The target was a Bet v I/Major latex protein domain-containing protein from Mesangiospermae.

Target sequence: MASNGKIEADLEVKSSTNKIWDIILDSATMFPKIFTEQYKSIEVLEGDGKSVGSIKLIKYQEGVPNVTFSKEKVETVDETNKSLTYSVIEGELLNYYKNFKVNVIVSAKGDGSLVKLSCEFEKASEEIPDPSNIKDFAVKSFQDLDAYILTKA

Starting binder sequence: SIEEEVREAIRFARRFIRRLRRRLRRSGGRKRRRLRRMIRGIEEGIREVREKAREGDKLASVAILFLSFELRIYKMEFKAIERQ

Computed backbone of the complex, before any changes:
Amino acid sequence: MASNGKIEADLEVKSSTNKIWDIILDSATMFPKIFTEQYKSIEVLEGDGKSVGSIKLIKYQEGVPNVTFSKEKVETVDETNKSLTYSVIEGELLNYYKNFKVNVIVSAKGDGSLVKLSCEFEKASEEIPDPSNIKDFAVKSFQDLDAYILTKA
Amino acid sequence: SIEEEVREAIRFARRFIRRLRRRLRRSGGRKRRRLRRMIRGIEEGIREVREKAREGDKLASVAILFLSFELRIYKMEFKAIERQ
């Protein structure tokens, strides 16, 4: 029996909200440059890659065979509050987690930022665990994004 | 097939272990401990994939997915170690 779920993570980083947000919005260009071991390419298939309705094709670097690509659709963007939601609309991930939707919010915290991540999903079957490995990957990715910004400053 | 995916996942994971071991030979202190922990983590992931493959195809596939993202995390950590 399929079941709905949600997981969340918070991450405090040193970089300013504007620097983090600008890279998130421009991820099709920036992520392959920052995370060269992770992404082969990110192509904008529809829209500008930043606005609602944009579709991006992510191709992963060679690795374990059951994660090779995903298509992501931008569902919401709030530039004032620095909040973005996207959904995975194609890819091997959907064999495990249907209706996979991610929200990212970036807010000020002290002299740096707080990144709030949440993911909603429907497990394809009961024996599939919560996607903690994907959450951990996202957290590590934002930690490394922060380090990248700080070393380029 | 799932059997081919299991073999490919393990082969890829073992290739990465070899890279970590090469760096380990040149490392001391904290870097050495981090590299050893990553190798042990990957070996545990390989054992999990094999165990789940004996239990069923869907469980094997899930274990491969988890190993995939674990390796992605370790690749980011390894890159940081190489940069010092």
């Amino acid at each position: 029996m399929a079941s709905n779920g949600k997981i969340e993570a918070d991450l405090e980083v040193k970089s300013s909200t504007n620097k983090i947000w600008d890279i998130i919005l421009d991820s099709a260009t920036m992520f392959p440059k920052i995370f060269t071991e992770q992404y082969k390419s990110i192509e904008v298939l529809e829209g500008d890659g930043k606005s609602v309705g944009s579709i991006k094709l992510i191709k992963y670097q060679e690795g374990v065979p059951n994660v090779t690509f995903s298509k992501e659709k931008v569902e919401t963007v709030d530039e004032t509050n620095k909040s973005l939601t996207y959904s995975v609309i194609e890819g091997e991930l959907l064999n495990y987690y249907k209706n996979f939707k991610v929200n990212v919010i970036v807010s000020a915290k002290g002299d740096g930022s707080l990144v709030k991540l949440s993911c909603e999903f429907e497990k394809a079957s009961e024996e599939i665990p919560d996607p903690s490995n994907i959450k951990d990957f996202a957290v590590k990715s934002f930690q490394d994004l922060d380090a990248y910004i700080l070393t380029k400053a | 097939s799932i059997e081919e995916e299991v073999r490919e996942a393990i082969r890829f994971a073992r290739r990465f272990i070899r890279r970590l071991r090469r760096r380990l030979r040149r490392s001391g202190g904290r870097k050495r401990r981090r590299l050893r922990r990553m190798i042990r983590g990957i070996e545990e992931g390989i054992r999990e994939v094999r165990e789940k493959a004996r239990e069923g195809d869907k469980l094997a596939s899930v274990a491969i997915l988890f190993l995939s993202f674990e390796l992605r995390i370790y690749k980011m950590e390894f890159k940081a170690i190489e940069r010092q």

All structures and binding outcomes described here were computed, and none was measured in an assay.

The first variant combined E8L and F12Q in helix 1 of the binder with F69M in helix 3, and predicted affinity decreased sharply. F69 had rested against target V67, N133, I134 and F137, but methionine no longer reached V67. Q12 lost target E62, L8 stayed against target P65, and binder S61 lost its hydrogen bond to target Y96. Removing the aromatic rings may have loosened the fit.

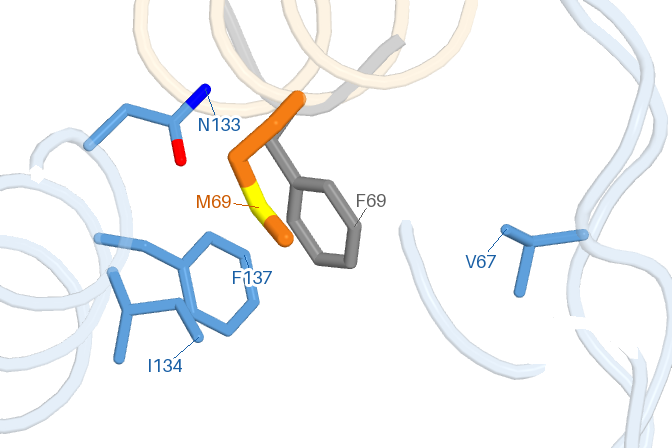
F69M is shown beside target V67, N133, I134 and F137, with the old side chain gray, the new one orange and target residues blue. These views use one predicted model apiece and draw its polar contacts as dashes; the text goes by what most predictions agree on, which may be fewer bonds.

With the starting design still the parent sequence, L59K, S61W and R72E in helix 3 caused a large decrease in predicted affinity. The variant could not be placed reliably on the target. S61 had hydrogen-bonded to target N66 and Y96, where tryptophan may be too bulky. R72 had touched target Q38, Y60 and F137, and glutamate there would bring a negative charge near target E37.

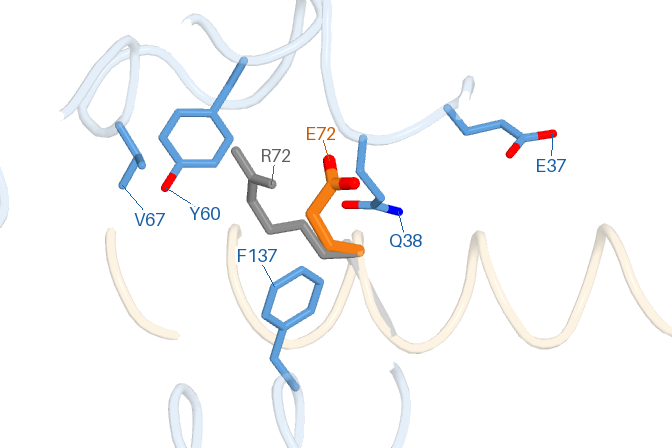
R72E is laid onto the parent's pose, near target E37, Q38, Y60 and F137.

K58Y, V62A and K79A, also in helix 3, decreased predicted affinity greatly and left the binding mode uncertain. K58 had lain against target E127, V62 against target Y96 and P129, and K79 had formed a salt bridge with target E37. Taking positive charges away from these acidic residues was one plausible cause.

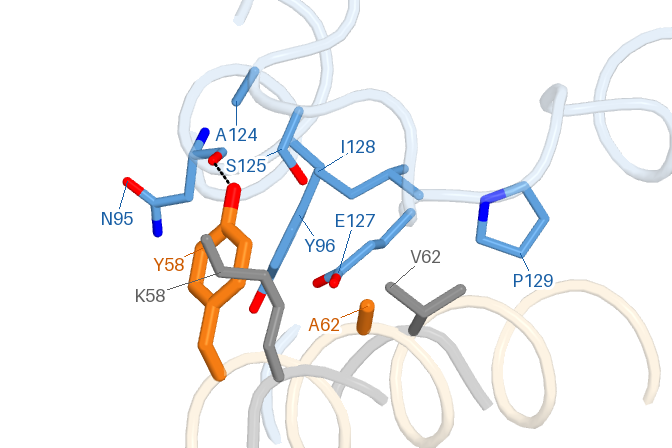
K58Y and V62A appear with target Y96, E127, I128 and P129.

When F12Y in helix 1 was combined with V62A and A80S in helix 3, predicted affinity increased. Y12 lay along target G63 and V64, where phenylalanine had met E62 and G63. A62 only grazed the target, and position 80 had no lasting contact before or after. New hydrogen bonds joined binder S68 to target N66 and binder K75 to the backbone of target E37, while binder S61 lost its backbone bond to N66. A small resettling of the binder may explain the gain. This variant became the parent sequence.

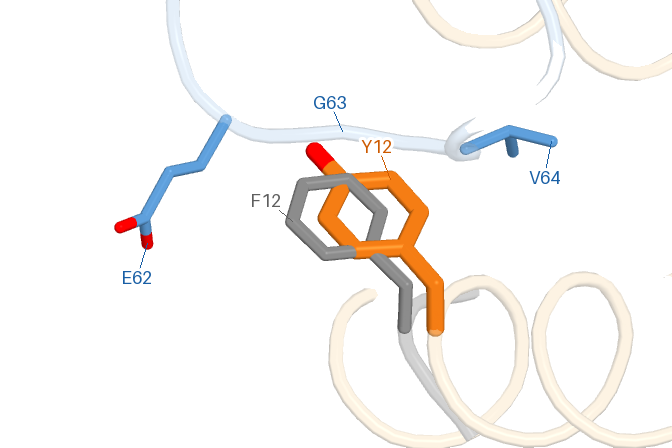
F12Y is drawn next to target E62, G63 and V64.

The helix 3 changes E70Q, I73T and F78L brought a steep decrease in predicted affinity, with no dependable model of the complex. I73 had leaned on target D136 and F137, whereas E70 had only brushed target N133 and F78 had made no consistent contact. These contacts did not reveal which change was responsible.

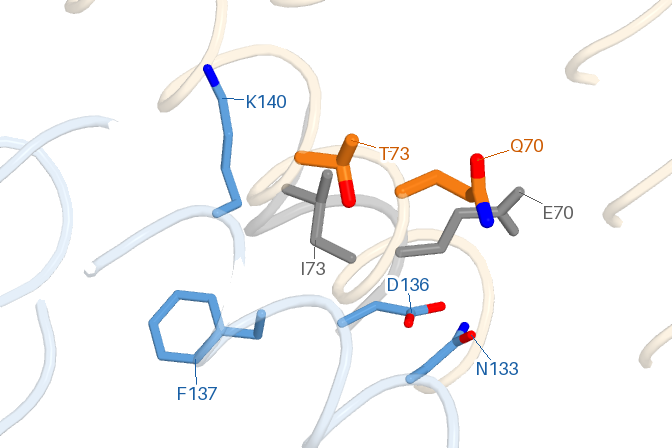
I73T and E70Q are overlaid on the parent's pose, with target N133, D136, F137 and K140.

A variant with L59N, L71V and I73M in the same helix had much lower predicted affinity, and its position on the target was unresolved. L59 had touched target E127, L71 had skimmed target V64, and I73 had met target D136 and F137. Asparagine and valine both favor helices less than leucine does, so the binding helix itself may have suffered.

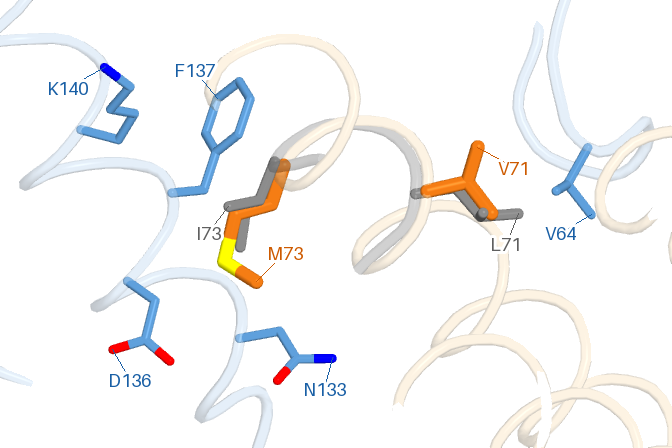
I73M and L71V are shown with target V64, N133, D136, F137 and K140.

A9Q in helix 1, with L65M and R72E in helix 3, decreased predicted affinity strongly, and no trustworthy complex emerged. A9 had been at the edge of target V64, and L65 had nestled against target Y96 and Y97. R72 had hydrogen-bonded to target Q38 and the V67 backbone while lying against Y60 and F137. A glutamate side chain cannot replace arginine as a hydrogen-bond donor, making the repeated R72E a likely contributor.

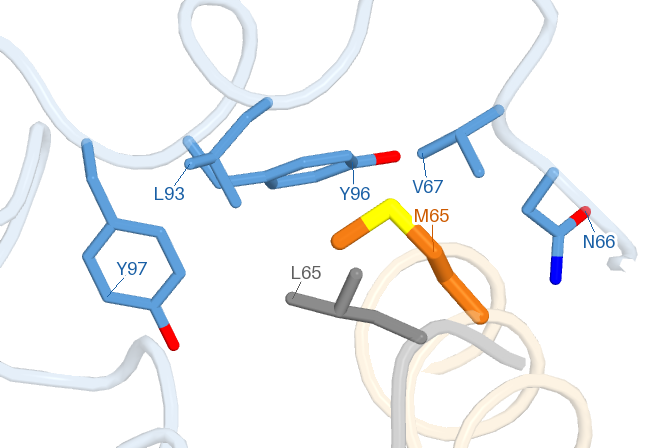
L65M is seen among target N66, V67, L93, Y96 and Y97.

With K58L, F66L and I73T in helix 3, predicted affinity increased. K58 had hardly reached target S125 and E127, but leucine settled against target Y96 and I128. L66 kept the contacts that phenylalanine had made with target N133 and added Y97, P129 and P131. T73 traded packing against target D136 and F137 for a hydrogen bond to the F137 backbone and contact with K140. Binder L59 and A62 also gained packing against target I128 and Y96, respectively, although the hydrogen bonds from binder S68 and K75 disappeared.

The leucines probably suited this patch of nonpolar target side chains. I73T had also appeared in a much poorer variant, so its effect could not be judged apart from its companions. All three changes were carried into the new parent sequence.

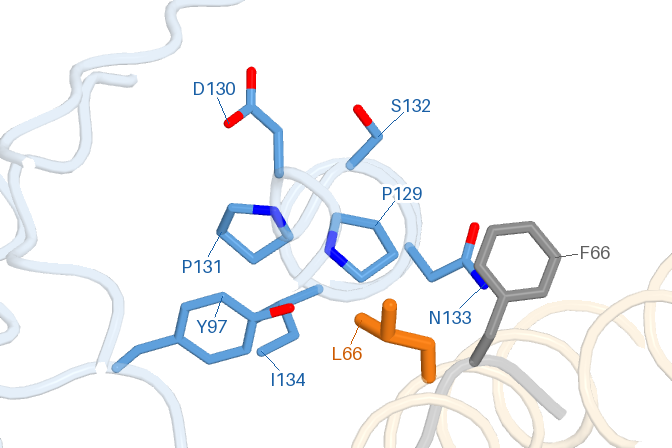
F66L is pictured with target Y97, P129, P131 and N133.

F16L in helix 1, together with E70Q and L71I in helix 3, left predicted affinity about the same. Position 16 still made no regular contact, and Q70 brushed target N133 as glutamate had. I71 gained packing against target V64, perhaps offset by binder R72 losing its backbone bond to target Q38 and binder M76 losing target F35 and S141. The parent sequence was kept.

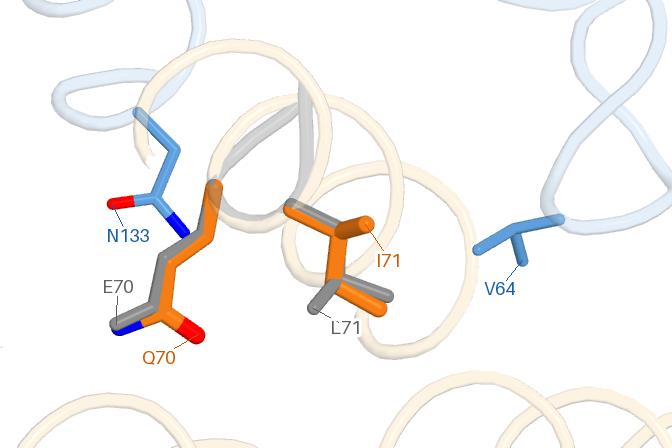
L71I and E70Q appear beside target V64 and N133.

After A62V and L65F in helix 3 and Q84E at the binder's C-terminus, predicted affinity was essentially unchanged. V62 met target Y96 and I128 just as alanine had, and position 84 remained uninvolved. F65 retained leucine's contacts with target V67, L93 and Y96 and extended to E92 and I134. However, binder L59 lost target I128, and binder R72 lost its bond to the target V67 backbone. The site seemed to accept a larger hydrophobic residue without net benefit, and the changes were not adopted.

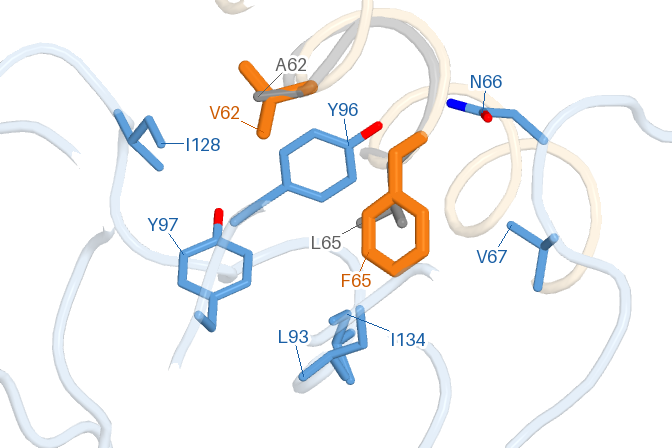
L65F and A62V are drawn with target V67, L93, Y96, I128 and I134.

Y12R in helix 1, with L65K and T73E in helix 3, produced a large decrease in predicted affinity and no credible bound arrangement. Y12 had covered target G63 and V64, and T73 had bonded to the target F137 backbone. L65 had sat among target V67, L93 and Y96, where burying a lysine's charge would probably be costly. Glutamate at 73 may also have been repelled by target D136.

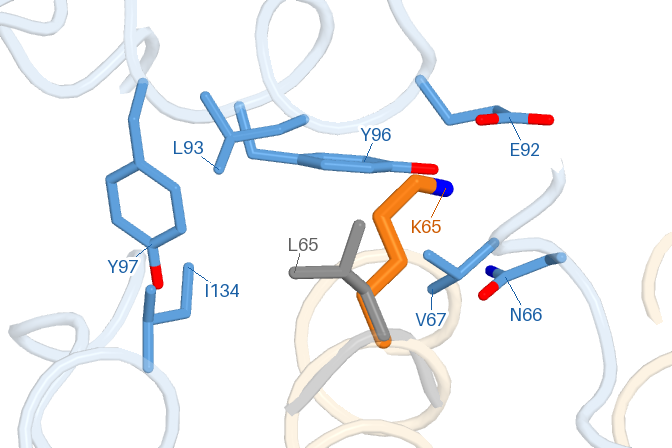
L65K is placed on the parent's pose, among target V67, L93, Y96 and I134.

Combining Y12F, L65F and T73I at those same positions decreased predicted affinity. F12 kept the contacts with target G63 and V64, and F65 again reached target E92 and I134. I73 lay against target D136, F137 and K140 but lacked threonine's hydrogen bond to the F137 backbone. Since L65F had been tolerated in another combination, the missing hydroxyl at 73, at 12 or at both was the likelier cause.

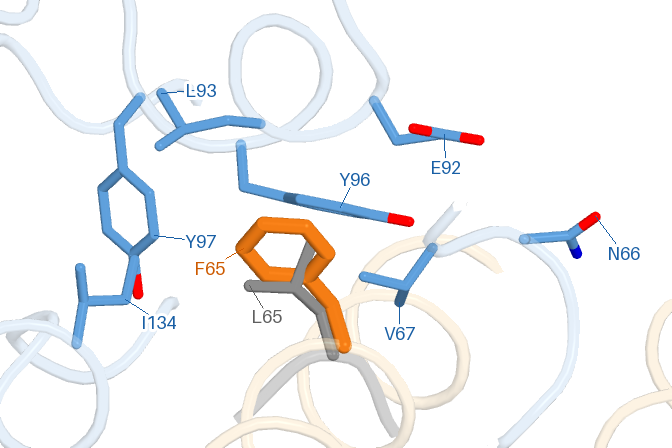
L65F is shown with target V67, E92, L93, Y96 and I134.

For A9E and Y12M in helix 1 with E77R in helix 3, predicted affinity also decreased. Methionine did not maintain tyrosine's contacts with target G63 and V64, and E9 only skimmed target P65. R77 came against target K140, which glutamate had scarcely reached, putting positive side chains together, and binder R72 lost its hold on target Q38. Losing the flat ring against the target loop may have contributed.

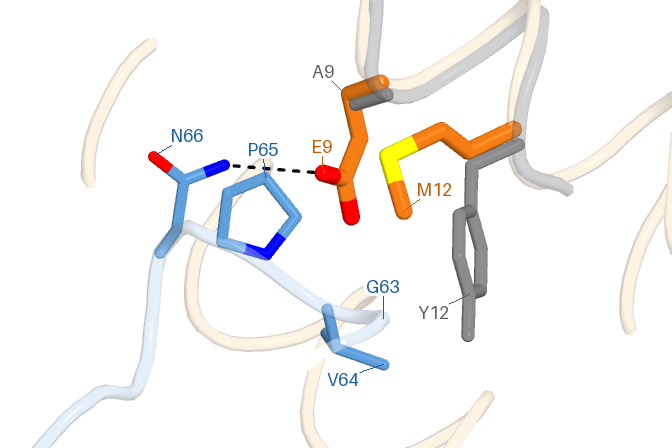
Y12M and A9E are seen along target G63, V64, P65 and N66.

A62V, L65A and F69R in helix 3 decreased predicted affinity steeply, leaving the complex poorly defined. Valine at 62 had been tolerated earlier, which pointed to the other changes. Alanine was probably too short to fill leucine's place against target V67, L93 and Y96. Arginine would put a charge where F69 had met the hydrophobic target residues V67, I134 and F137.

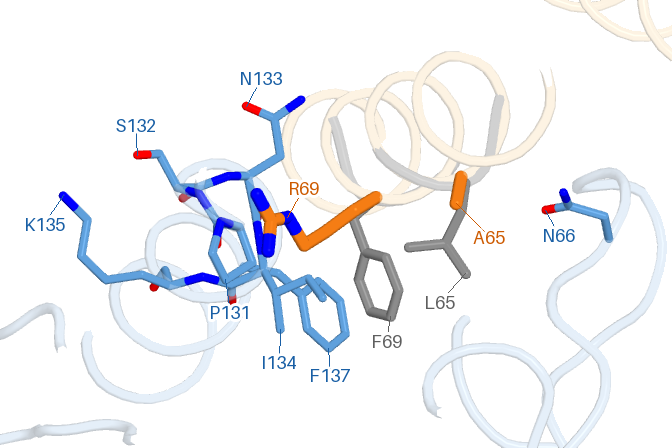
L65A and F69R are superimposed on the parent's pose, near target N66, N133, I134 and F137.

The variant carrying Y12F in helix 1, E48D in helix 2 and L65A in helix 3 showed a major decrease in predicted affinity and had no reliable placement. E48 had only grazed target P129, and phenylalanine at 12 had previously preserved tyrosine's contacts. The loss of L65's hydrophobic bulk was again the leading suspect, although it was never tested alone.

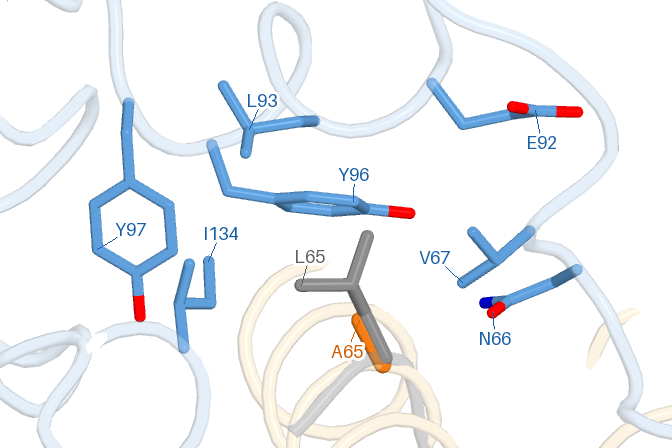
L65A is laid onto the parent's pose beside target V67, L93, Y96 and Y97.

With A62E, L65Q and R72K in helix 3, predicted affinity decreased greatly, and the bound geometry was uncertain. Polar side chains replaced A62, which had faced target Y96 and I128, and L65, which had faced target V67, L93 and Y96, probably a poor match for that surface. Lysine kept the charge at 72 but lacked arginine's flat guanidinium group, which may suit packing against target Y60 and F137 while bonding to the V67 backbone.

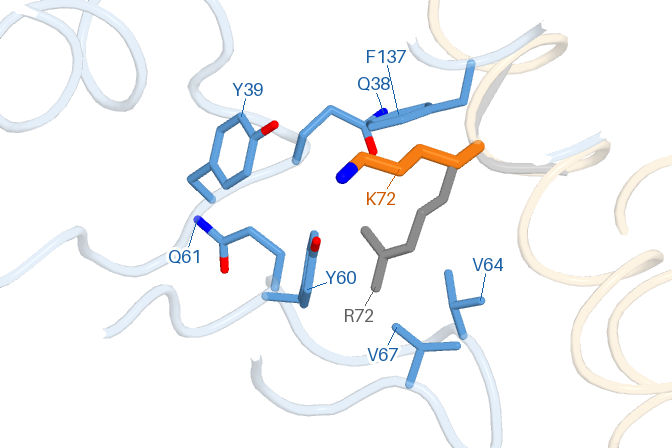
R72K is overlaid on the parent's pose with target Q38, Y60, V67 and F137.

K52A in helix 2, with L65W and M76D in helix 3, led to a sharp decrease in predicted affinity. K52 had made only glancing contact with target E127 and P129, and alanine had no steady partner. W65 lost target V67 but touched L93, Y96, Y97 and I134 and hydrogen-bonded to the N66 backbone. M76 had spread across target F35, Q38, F137, K140 and S141, whereas aspartate formed a salt bridge with K140 and sat close to the acidic E37 and D144. Lost packing and charge repulsion probably outweighed that bridge.

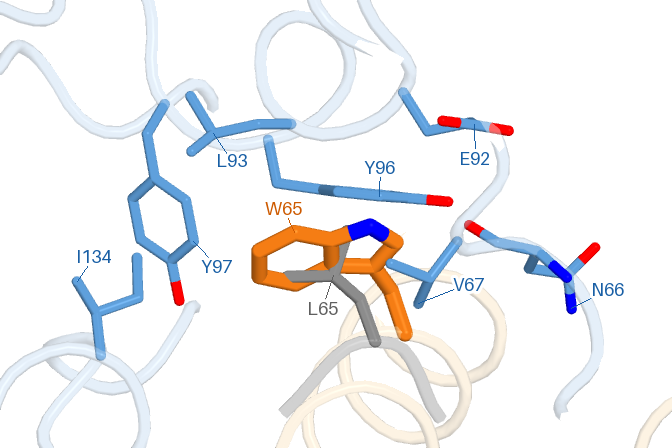
W65, from the change L65W, is drawn among target N66, L93, Y96, Y97 and I134.

The best design overall carried F12Y, V62A and A80S from the fourth variant and K58L, F66L and I73T from the eighth. Its predicted affinity was far higher than that of the starting design, and its interface was modelled with confidence.

Final binder sequence: SIEEEVREAIRYARRFIRRLRRRLRRSGGRKRRRLRRMIRGIEEGIREVREKAREGDLLASAAILLLSFELRTYKMEFKSIERQ

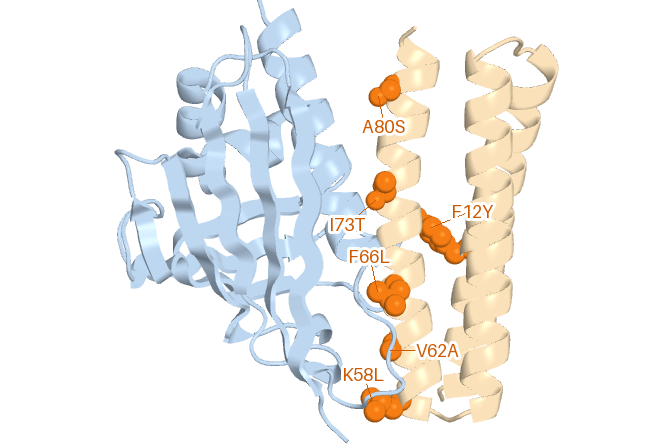
The whole final complex is shown with the target pale blue, the binder pale orange and the side chains that differ from the start as orange spheres.

The predictions favored a binder whose helix 3 carried most of the interface on a largely hydrophobic face. Binder L58, L59, A62 and L66 covered the target surface around Y96, Y97, I128 and P129, with valine also tolerated at 62. Position 65 suited leucine or phenylalanine against target V67, L93 and Y96, while F69 and M76 supplied nonpolar bulk around target F137. From helix 1, an aromatic residue at 12, tyrosine in the best design, covered target G63 and V64.

The favored polar binder residues had specific partners: S61 with target N66 and Y96, R72 with target Q38 and the V67 backbone, T73 with the target F137 backbone, and K79 with target E37. Because changes always came in groups, each preference remained an inference. With that limit, the predictions argued against small or polar residues at 65, replacing the ring at 69, an acidic residue at 72 or 76, and a nonaromatic side chain at 12.